The target is the ribosomal protein S18 acetylase RimI from Cryptosporangium.

Target sequence: MSGIDGVAAVRPAADEELAGLAEVEKASEAPFAEAGMVLPAEYMSADALRKCAIVLVAPGPTGTPVGFAAVDVVDGAAHLSQLSVDAAYARQGIGRGLLAAVIGWARRGGLPAVTLTTFRDVPWNAPFYRRYGFVDLDEADLTPGLREARAHEIADGLDEIAPRLAMRRPLRAS

Starting binder: MLYFDDEESSPEDLKDDAFLLFLDLEDKYDDKADEIFKIYMQYDFDPDKKEIKELFKKLIEKVEQ

Predicted complex (target, then binder):
């Protein structure tokens, strides 16, 4: 129980916090709306979050989460299913802190990579992850679980909003 | 070649550089990764310029031990 504890430190979500994370996810959408993008009003439920391998939260000044990351294990890699920061707390490094915690969790678990799917051209999406060592995956590089995740996104109409892709960050460069 | 006016890094550029250094050091120094993580997290995600310089110093000192 080191380093992750405390008001501002990223930590695992308490079970009673899970239901409120849908509001954080909703609050993270303001930049998309300002860019003219209309996202589906579908957010991760407490039941879905409870099934994740881990849910990490960034507490705000009152202790209530203002950001979270939901992580599953897909094809043996840590798959970042959601990373959301309340837009009112944007540009304070919370997204980087959540990503650092996800990578740390994956490394301590012996996982070889972090994967995700995201919008290709949205500045706080693929360009953000690309800057931090994620590489774009072509169709031929998709593992079965990532291919399934992308198929679900396409069926949900996400690619009609803007181009999307999968990405991978390898861990343990030594 | 024309002179570019980027001789001073913005606070966001410095925060970016700090995160990149942190990731690089974690990748390179697996046996110290937990300590590197704790150092990075001391600044509650939003360090000012002075704190970023202190963070760079602490990260480098840790890996040089």

All structures and effects of swaps described here are computed, not measured.

The first design swaps D30P and F37E, and benchmarked against the starting binder it ranks higher for predicted binding. F37, on the binder's second helix, lies against target A100 and A101, whereas the glutamate forms salt bridges with target R107 and R108. In the preceding loop, proline gives up a bridge to target R172. The new charge pairing plausibly outweighs that loss, though neither swap is tested alone. This design becomes the reference, the base for further swaps.

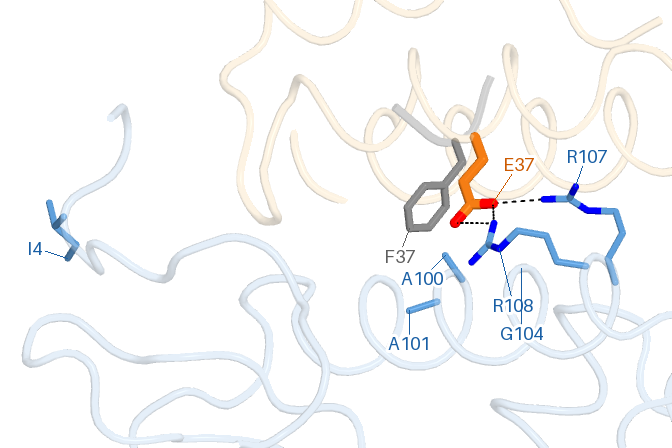
F37E near target A100, R107 and R108, with the old side chain gray, the new one orange and target residues blue. The close-ups each come from a single predicted structure, whose polar contacts are dashed; the text goes by what most predictions agree on, which may be fewer bonds.

Combining E12R, L23W and D34Y gives a large loss in predicted affinity. In the reference, binder E12 and D34 pair with target R96 and R107, and binder L23 rests on target Y132. The variant cannot be placed reliably, but removing these acids and setting arginine opposite arginine probably undermines the charge match.

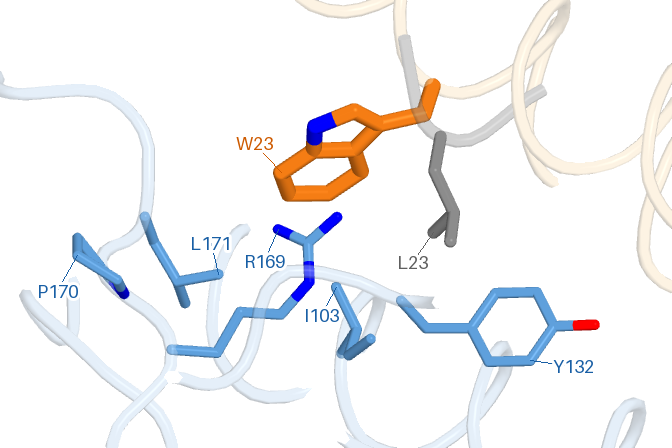
L23W beside target I103, Y132 and R169.

F22V, E37L and D44G together are predicted to make the binder stick less tightly. Valine loses the phenylalanine's contact with target A100, and glycine removes an aspartate that hardly meets the target. Leucine returns position 37 to target A100 and A101 at the cost of its salt bridges, suggesting that nonpolar contact is worth less there than charge.

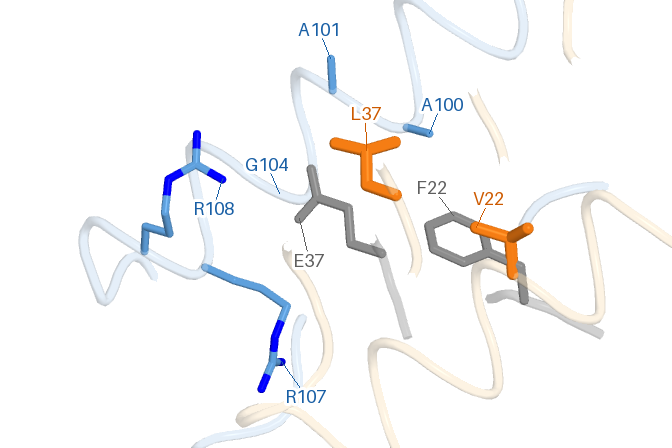
E37L and F22V near target A100, A101, R107 and R108.

The pair F22V and E37Y badly hurts modelled binding. It removes the ring lying on target A100 and the acid paired with target R107 and R108. Either could matter, and no dependable complex emerges to show what the replacements do.

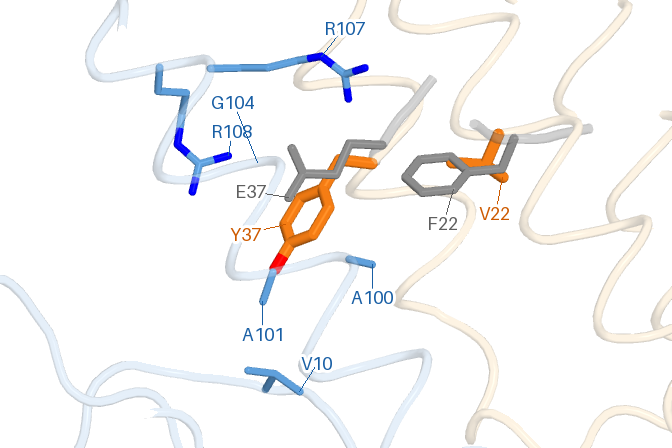
E37Y and F22V near target V10, A100, R107 and R108.

With A33L, D34A, E37A and F45E, the binder's predicted hold is much weaker, and its placement is uncertain. The second helix loses the acids facing target R107 and R108, while binder position 33 grows bulkier beside them. F45E puts a charge where a ring lay among target V7, V10, G93, I94 and G97, a nonpolar patch unlikely to repay a carboxylate for shedding water.

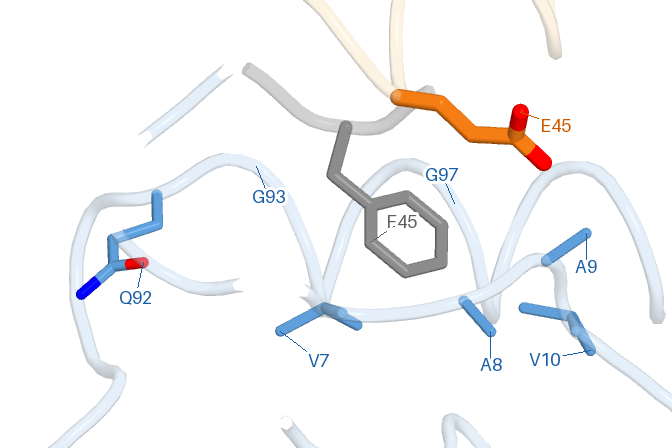
F45E, overlaid on the reference pose, near target V7, V10, G93 and G97.

In terms of predicted binding, P11K, K15A, L20M and D46N make a design superior to the reference. Binder N46 settles against target Q92, which the aspartate only grazed, and binder M20 keeps the contact with target Y132. Position 11 stays clear of the target, and position 15 still only brushes target R96. The neutral amide may fit better, but the contacts single out no cause. All four swaps enter the reference.

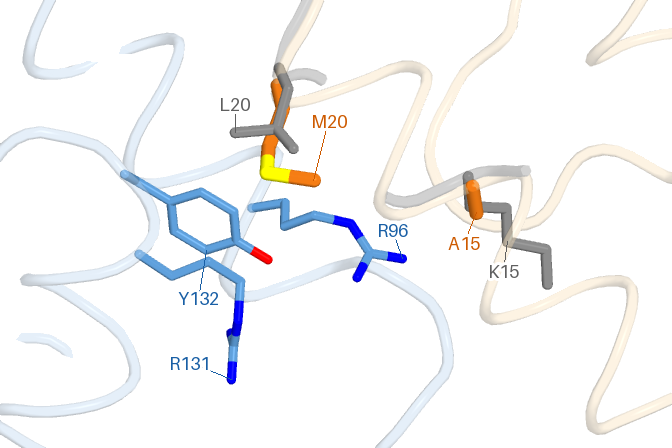
L20M and K15A beside target R96, R131 and Y132.

Benchmarked against that reference, the E12Q and A33E design ranks far lower for predicted binding. Glutamine reduces the salt bridge with target R96 to a hydrogen bond, while binder E33 gains a bridge to target R107. An added bridge is evidently no guarantee: the lost one may matter more, or glutamate may crowd an already acidic part of the binder.

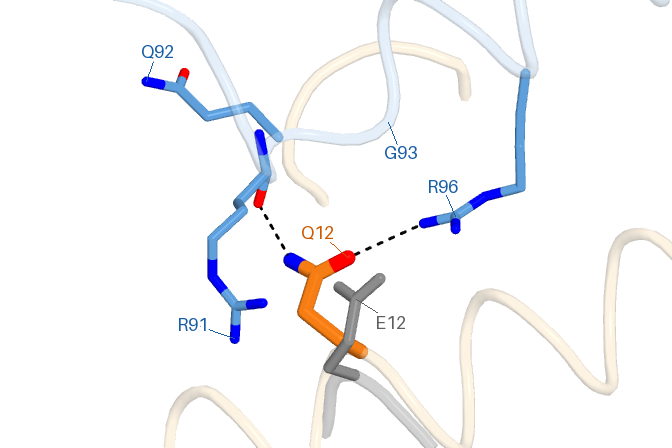
E12Q near target R91, Q92 and R96.

The design carrying D16Q, F19M and Y40E shows a steep loss of computed affinity and has no trustworthy bound structure. In the reference, binder D16 hydrogen-bonds to target Y132, binder F19 nestles among target R96, L99, A100 and Y132, and binder Y40 covers target A100. Flexible or charged side chains probably cannot replace the broad surfaces of those rings.

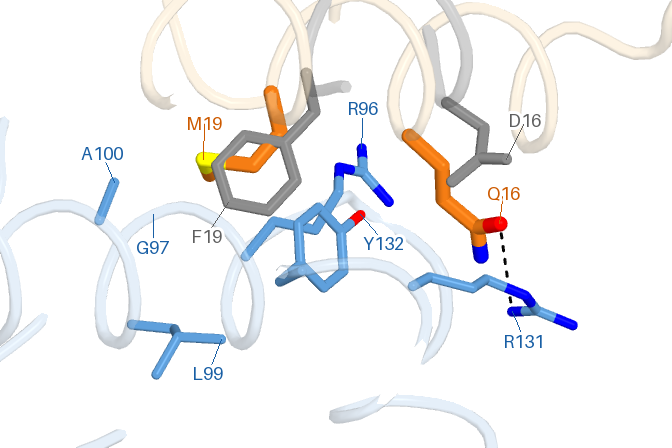
D16Q and F19M near target R96, L99, A100 and Y132.

Put simply, D16Q, A33Q and E37D are expected to make the binder stick far less tightly. They alter its hydrogen-bond partner for target Y132, enlarge the alanine against target R107 and shorten the acid at position 37. Aspartate keeps the charge but may lack the reach, although without a reliable pose that remains a guess.

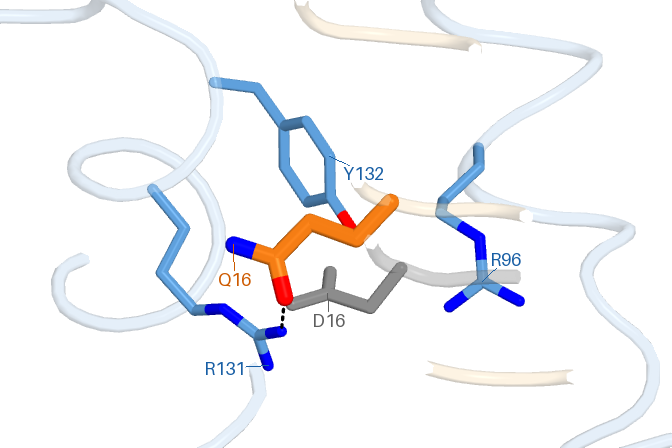
D16Q beside target R96, R131 and Y132.

Swapping in A15H, F19M, L23N and Y40Q sharply hurts predicted binding. Binder A15 is marginal to the interface, but the other original residues cover the surface around target A100 and Y132. The new contacts cannot be read with confidence; lost hydrophobic cover is the likely problem.

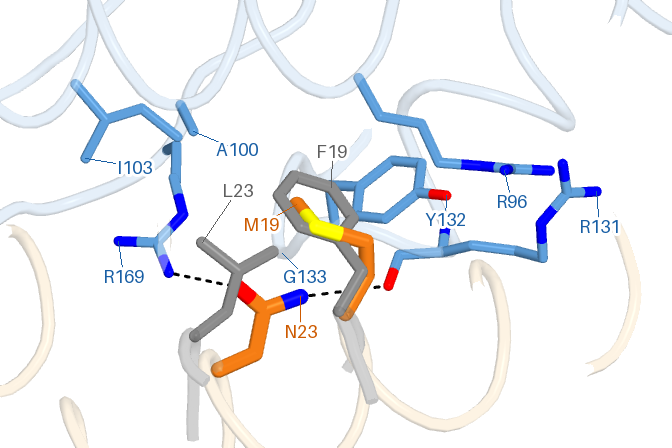
F19M and L23N near target A100, I103, Y132 and R169.

In the L23W, Y40L and D44Y design, the modelled hold on the target is far weaker, with no settled binding position. Tryptophan may be too large against target Y132, and leucine removes a ring from target A100. Also replaced is binder D44, which in the reference touches target S2 and hydrogen-bonds to the backbone of target G3.

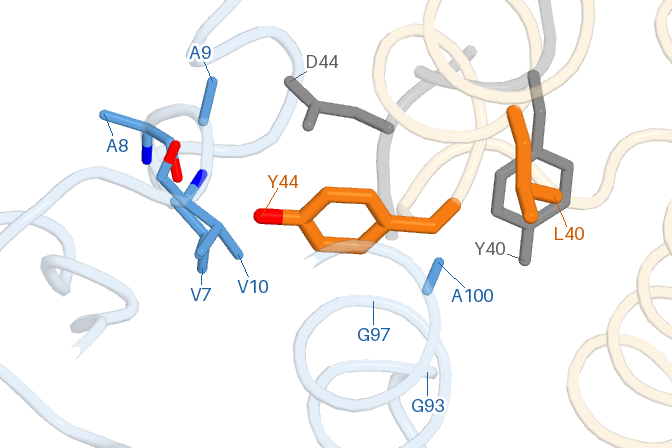
D44Y and Y40L, overlaid on the reference pose, near target V7, V10, G97 and A100.

F22V, M41A and N46R leave the binder far inferior to the reference in predicted binding. The smaller side chains at 22 and 41 no longer reach the surface formed by target A100 and A101, though binder R46 still meets target Q92. The binder shifts, and its D34 loses a bridge to target R108, so the larger nonpolar residues may help seat the helices.

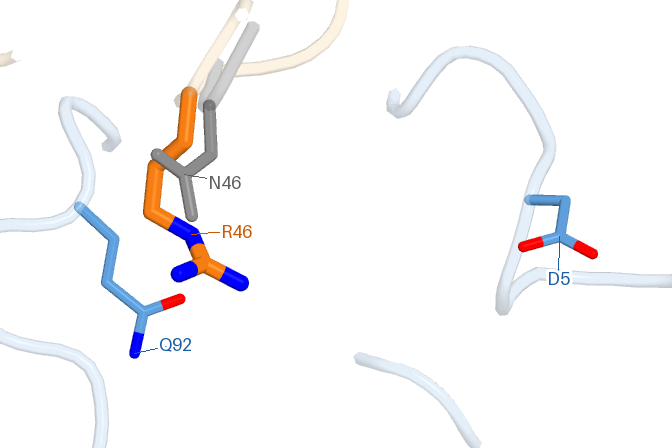
N46R near target D5 and Q92.

Set against the reference, the D34F and Q42I design ranks much lower for computed binding. Phenylalanine still touches target R107 and R108 but cannot form the aspartate's salt bridges, and binder D27 and A33 lose contacts too. Since binder Q42 only skims target I4, the missing charge at 34 is the likelier cause.

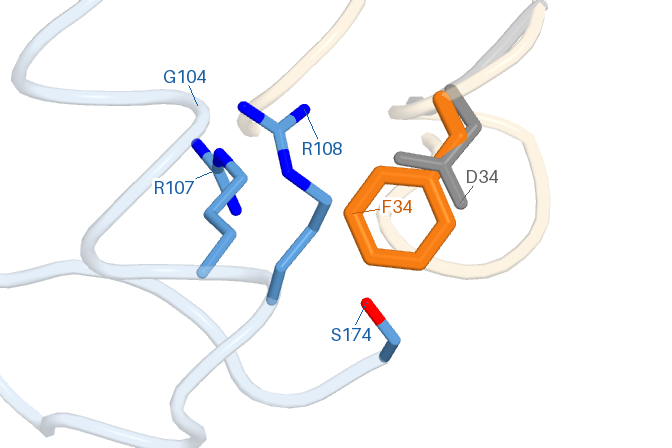
D34F beside target G104, R107 and R108.

E26Q, Y43G and F45I yield a gain in predicted affinity. Binder Q26 stays against target R107 without the salt bridge, and position 43 has no lasting contact before or after. Binder I45 sits on target G93 and I94, a smaller footprint than the phenylalanine's. These contacts do not explain the gain, though glycine might let the loop settle more comfortably. The three swaps join the reference.

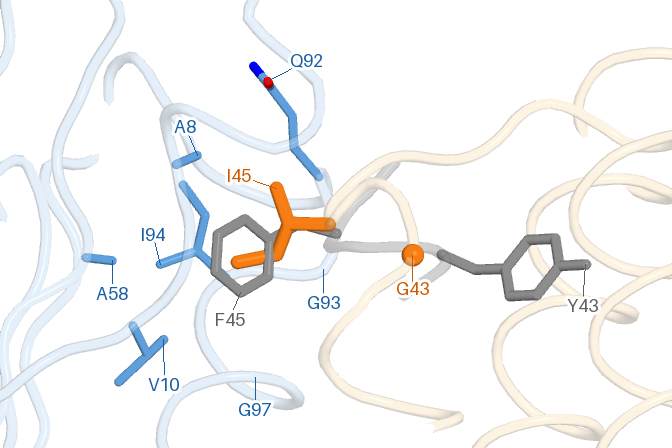
F45I and Y43G near target V10, G93, I94 and G97.

L23M with I45V is predicted to make the binder stick less tightly. Methionine keeps target Y132 and R169 and adds target I103, while valine retains target G93 and I94. The contacts show no clear cause; methionine's flexibility or valine's smaller volume could be responsible.

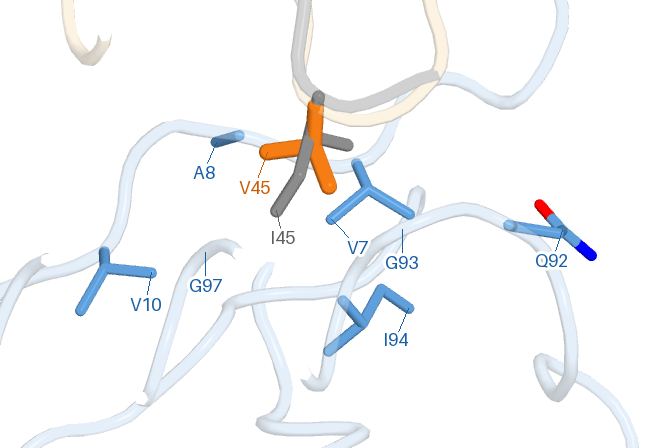
I45V near target V10, G93 and I94.

The combination A15G, I36L and K53R is roughly neutral for predicted binding. Position 15 still only grazes target R96, and the other two lie off the interface. Binder L23, Q26 and I45 lose touch with target R169, R107 and G93, respectively, at little apparent cost. The swaps are not carried forward.

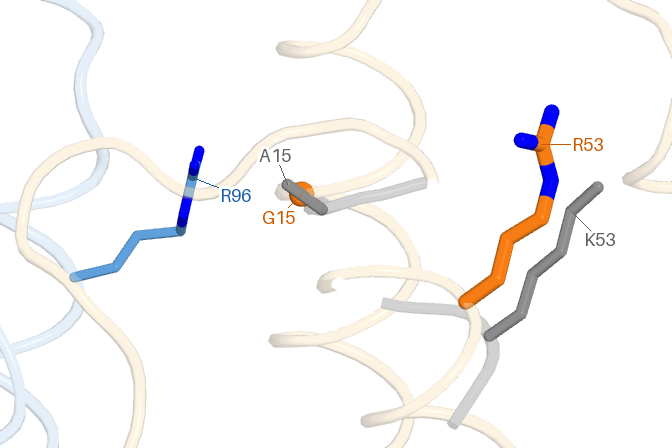
A15G and K53R, shown with target R96.

With D27L, D31Q, A33Y and D44K, the computed hold is weaker. Leucine trades salt bridges with target R107 and R169 for packing against target L171 and R172. Tyrosine leans on target R107, while positions 31 and 44 stay peripheral. The lost bridges are a reasonable suspect, but contacts also rearrange elsewhere, with binder F22 leaving target A100.

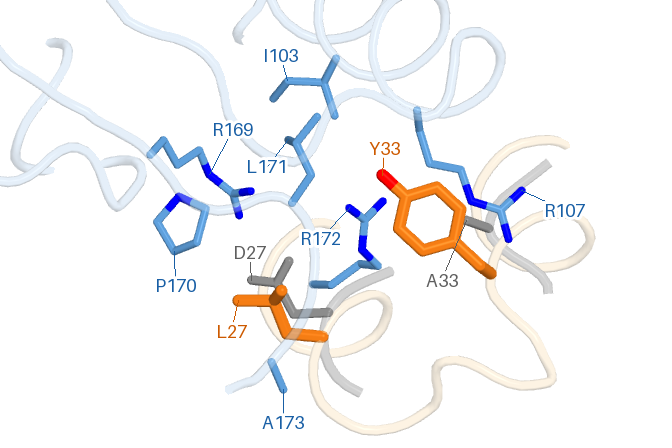
D27L and A33Y near target R107, R169, L171 and R172.

M1E and A33D make the binder inferior to the reference in modelled binding. Position 1 has no stable contact in either form, which points toward position 33. There, aspartate presses on target R107 without forming a salt bridge. Every replacement of this alanine accompanies a decline, suggesting that small size matters more than charge.

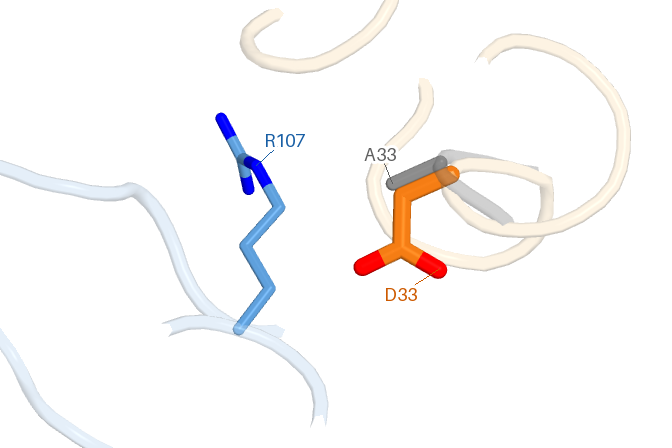
A33D beside target R107.

Compared with the reference, the L2K, M20D, D44M and I45F design ranks lower for predicted binding. Binder K2 stays off the target, M44 reaches target G93, and the restored phenylalanine touches target I4, V7 and I94. Binder D20 still meets target Y132, but binder D16 stops packing against that ring. A carboxylate may suit the aromatic surface poorly, although the loop swaps could also contribute.

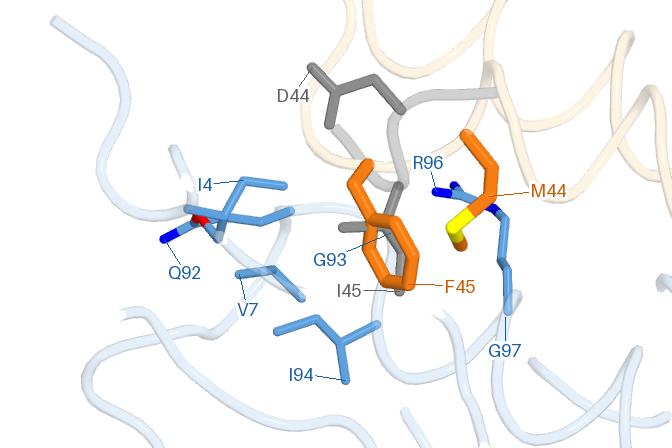
I45F and D44M near target I4, V7, G93 and I94.

The best design overall is the standing reference, which carries P11K, K15A, L20M, E26Q, D30P, F37E, Y43G, F45I and D46N. It ranks far above the start for predicted binding, and its interface is modelled with confidence.

Final binder: MLYFDDEESSKEDLADDAFMLFLDLQDKYPDKADEIEKIYMQGDINPDKKEIKELFKKLIEKVEQ

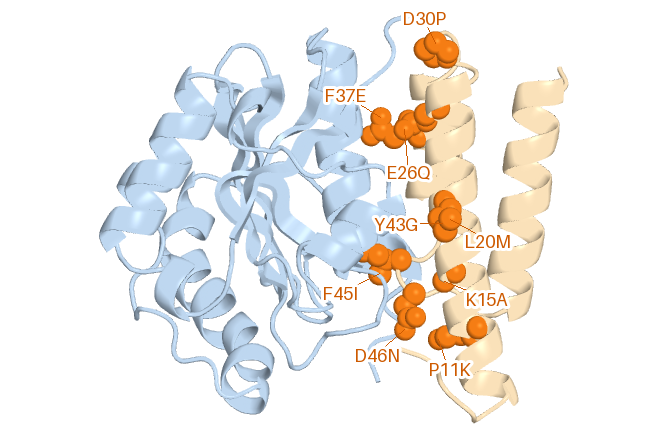
The whole final complex, with the target pale blue, the binder pale orange and side chains that differ from the start as orange spheres.

The predictions favor a binder with a nonpolar center and acids around it, though the grouped swaps make each position's role an inference. At the center, they favor aromatic F19, F22 and Y40 over target A100, with medium-sized hydrophobic M20 and L23 on target Y132. Nearby, binder M41 and I45 supply nonpolar cover for target V10, G93 and I94, and the neutral amide of binder N46 meets target Q92.

Around that center, the favored binder sets E12 against target R96, D16 against target R131 and Y132, D27 against target R107 and R169, and D34 and E37 against target R108. Not every acid is needed, since those at binder positions 26, 30 and 46 disappear in improved designs. The predictions argue against enlarging binder A33, shrinking the central rings, putting tryptophan at 23, adding charge at 20, 40 or 45, or giving up the acids at 12, 16, 27, 34 and 37.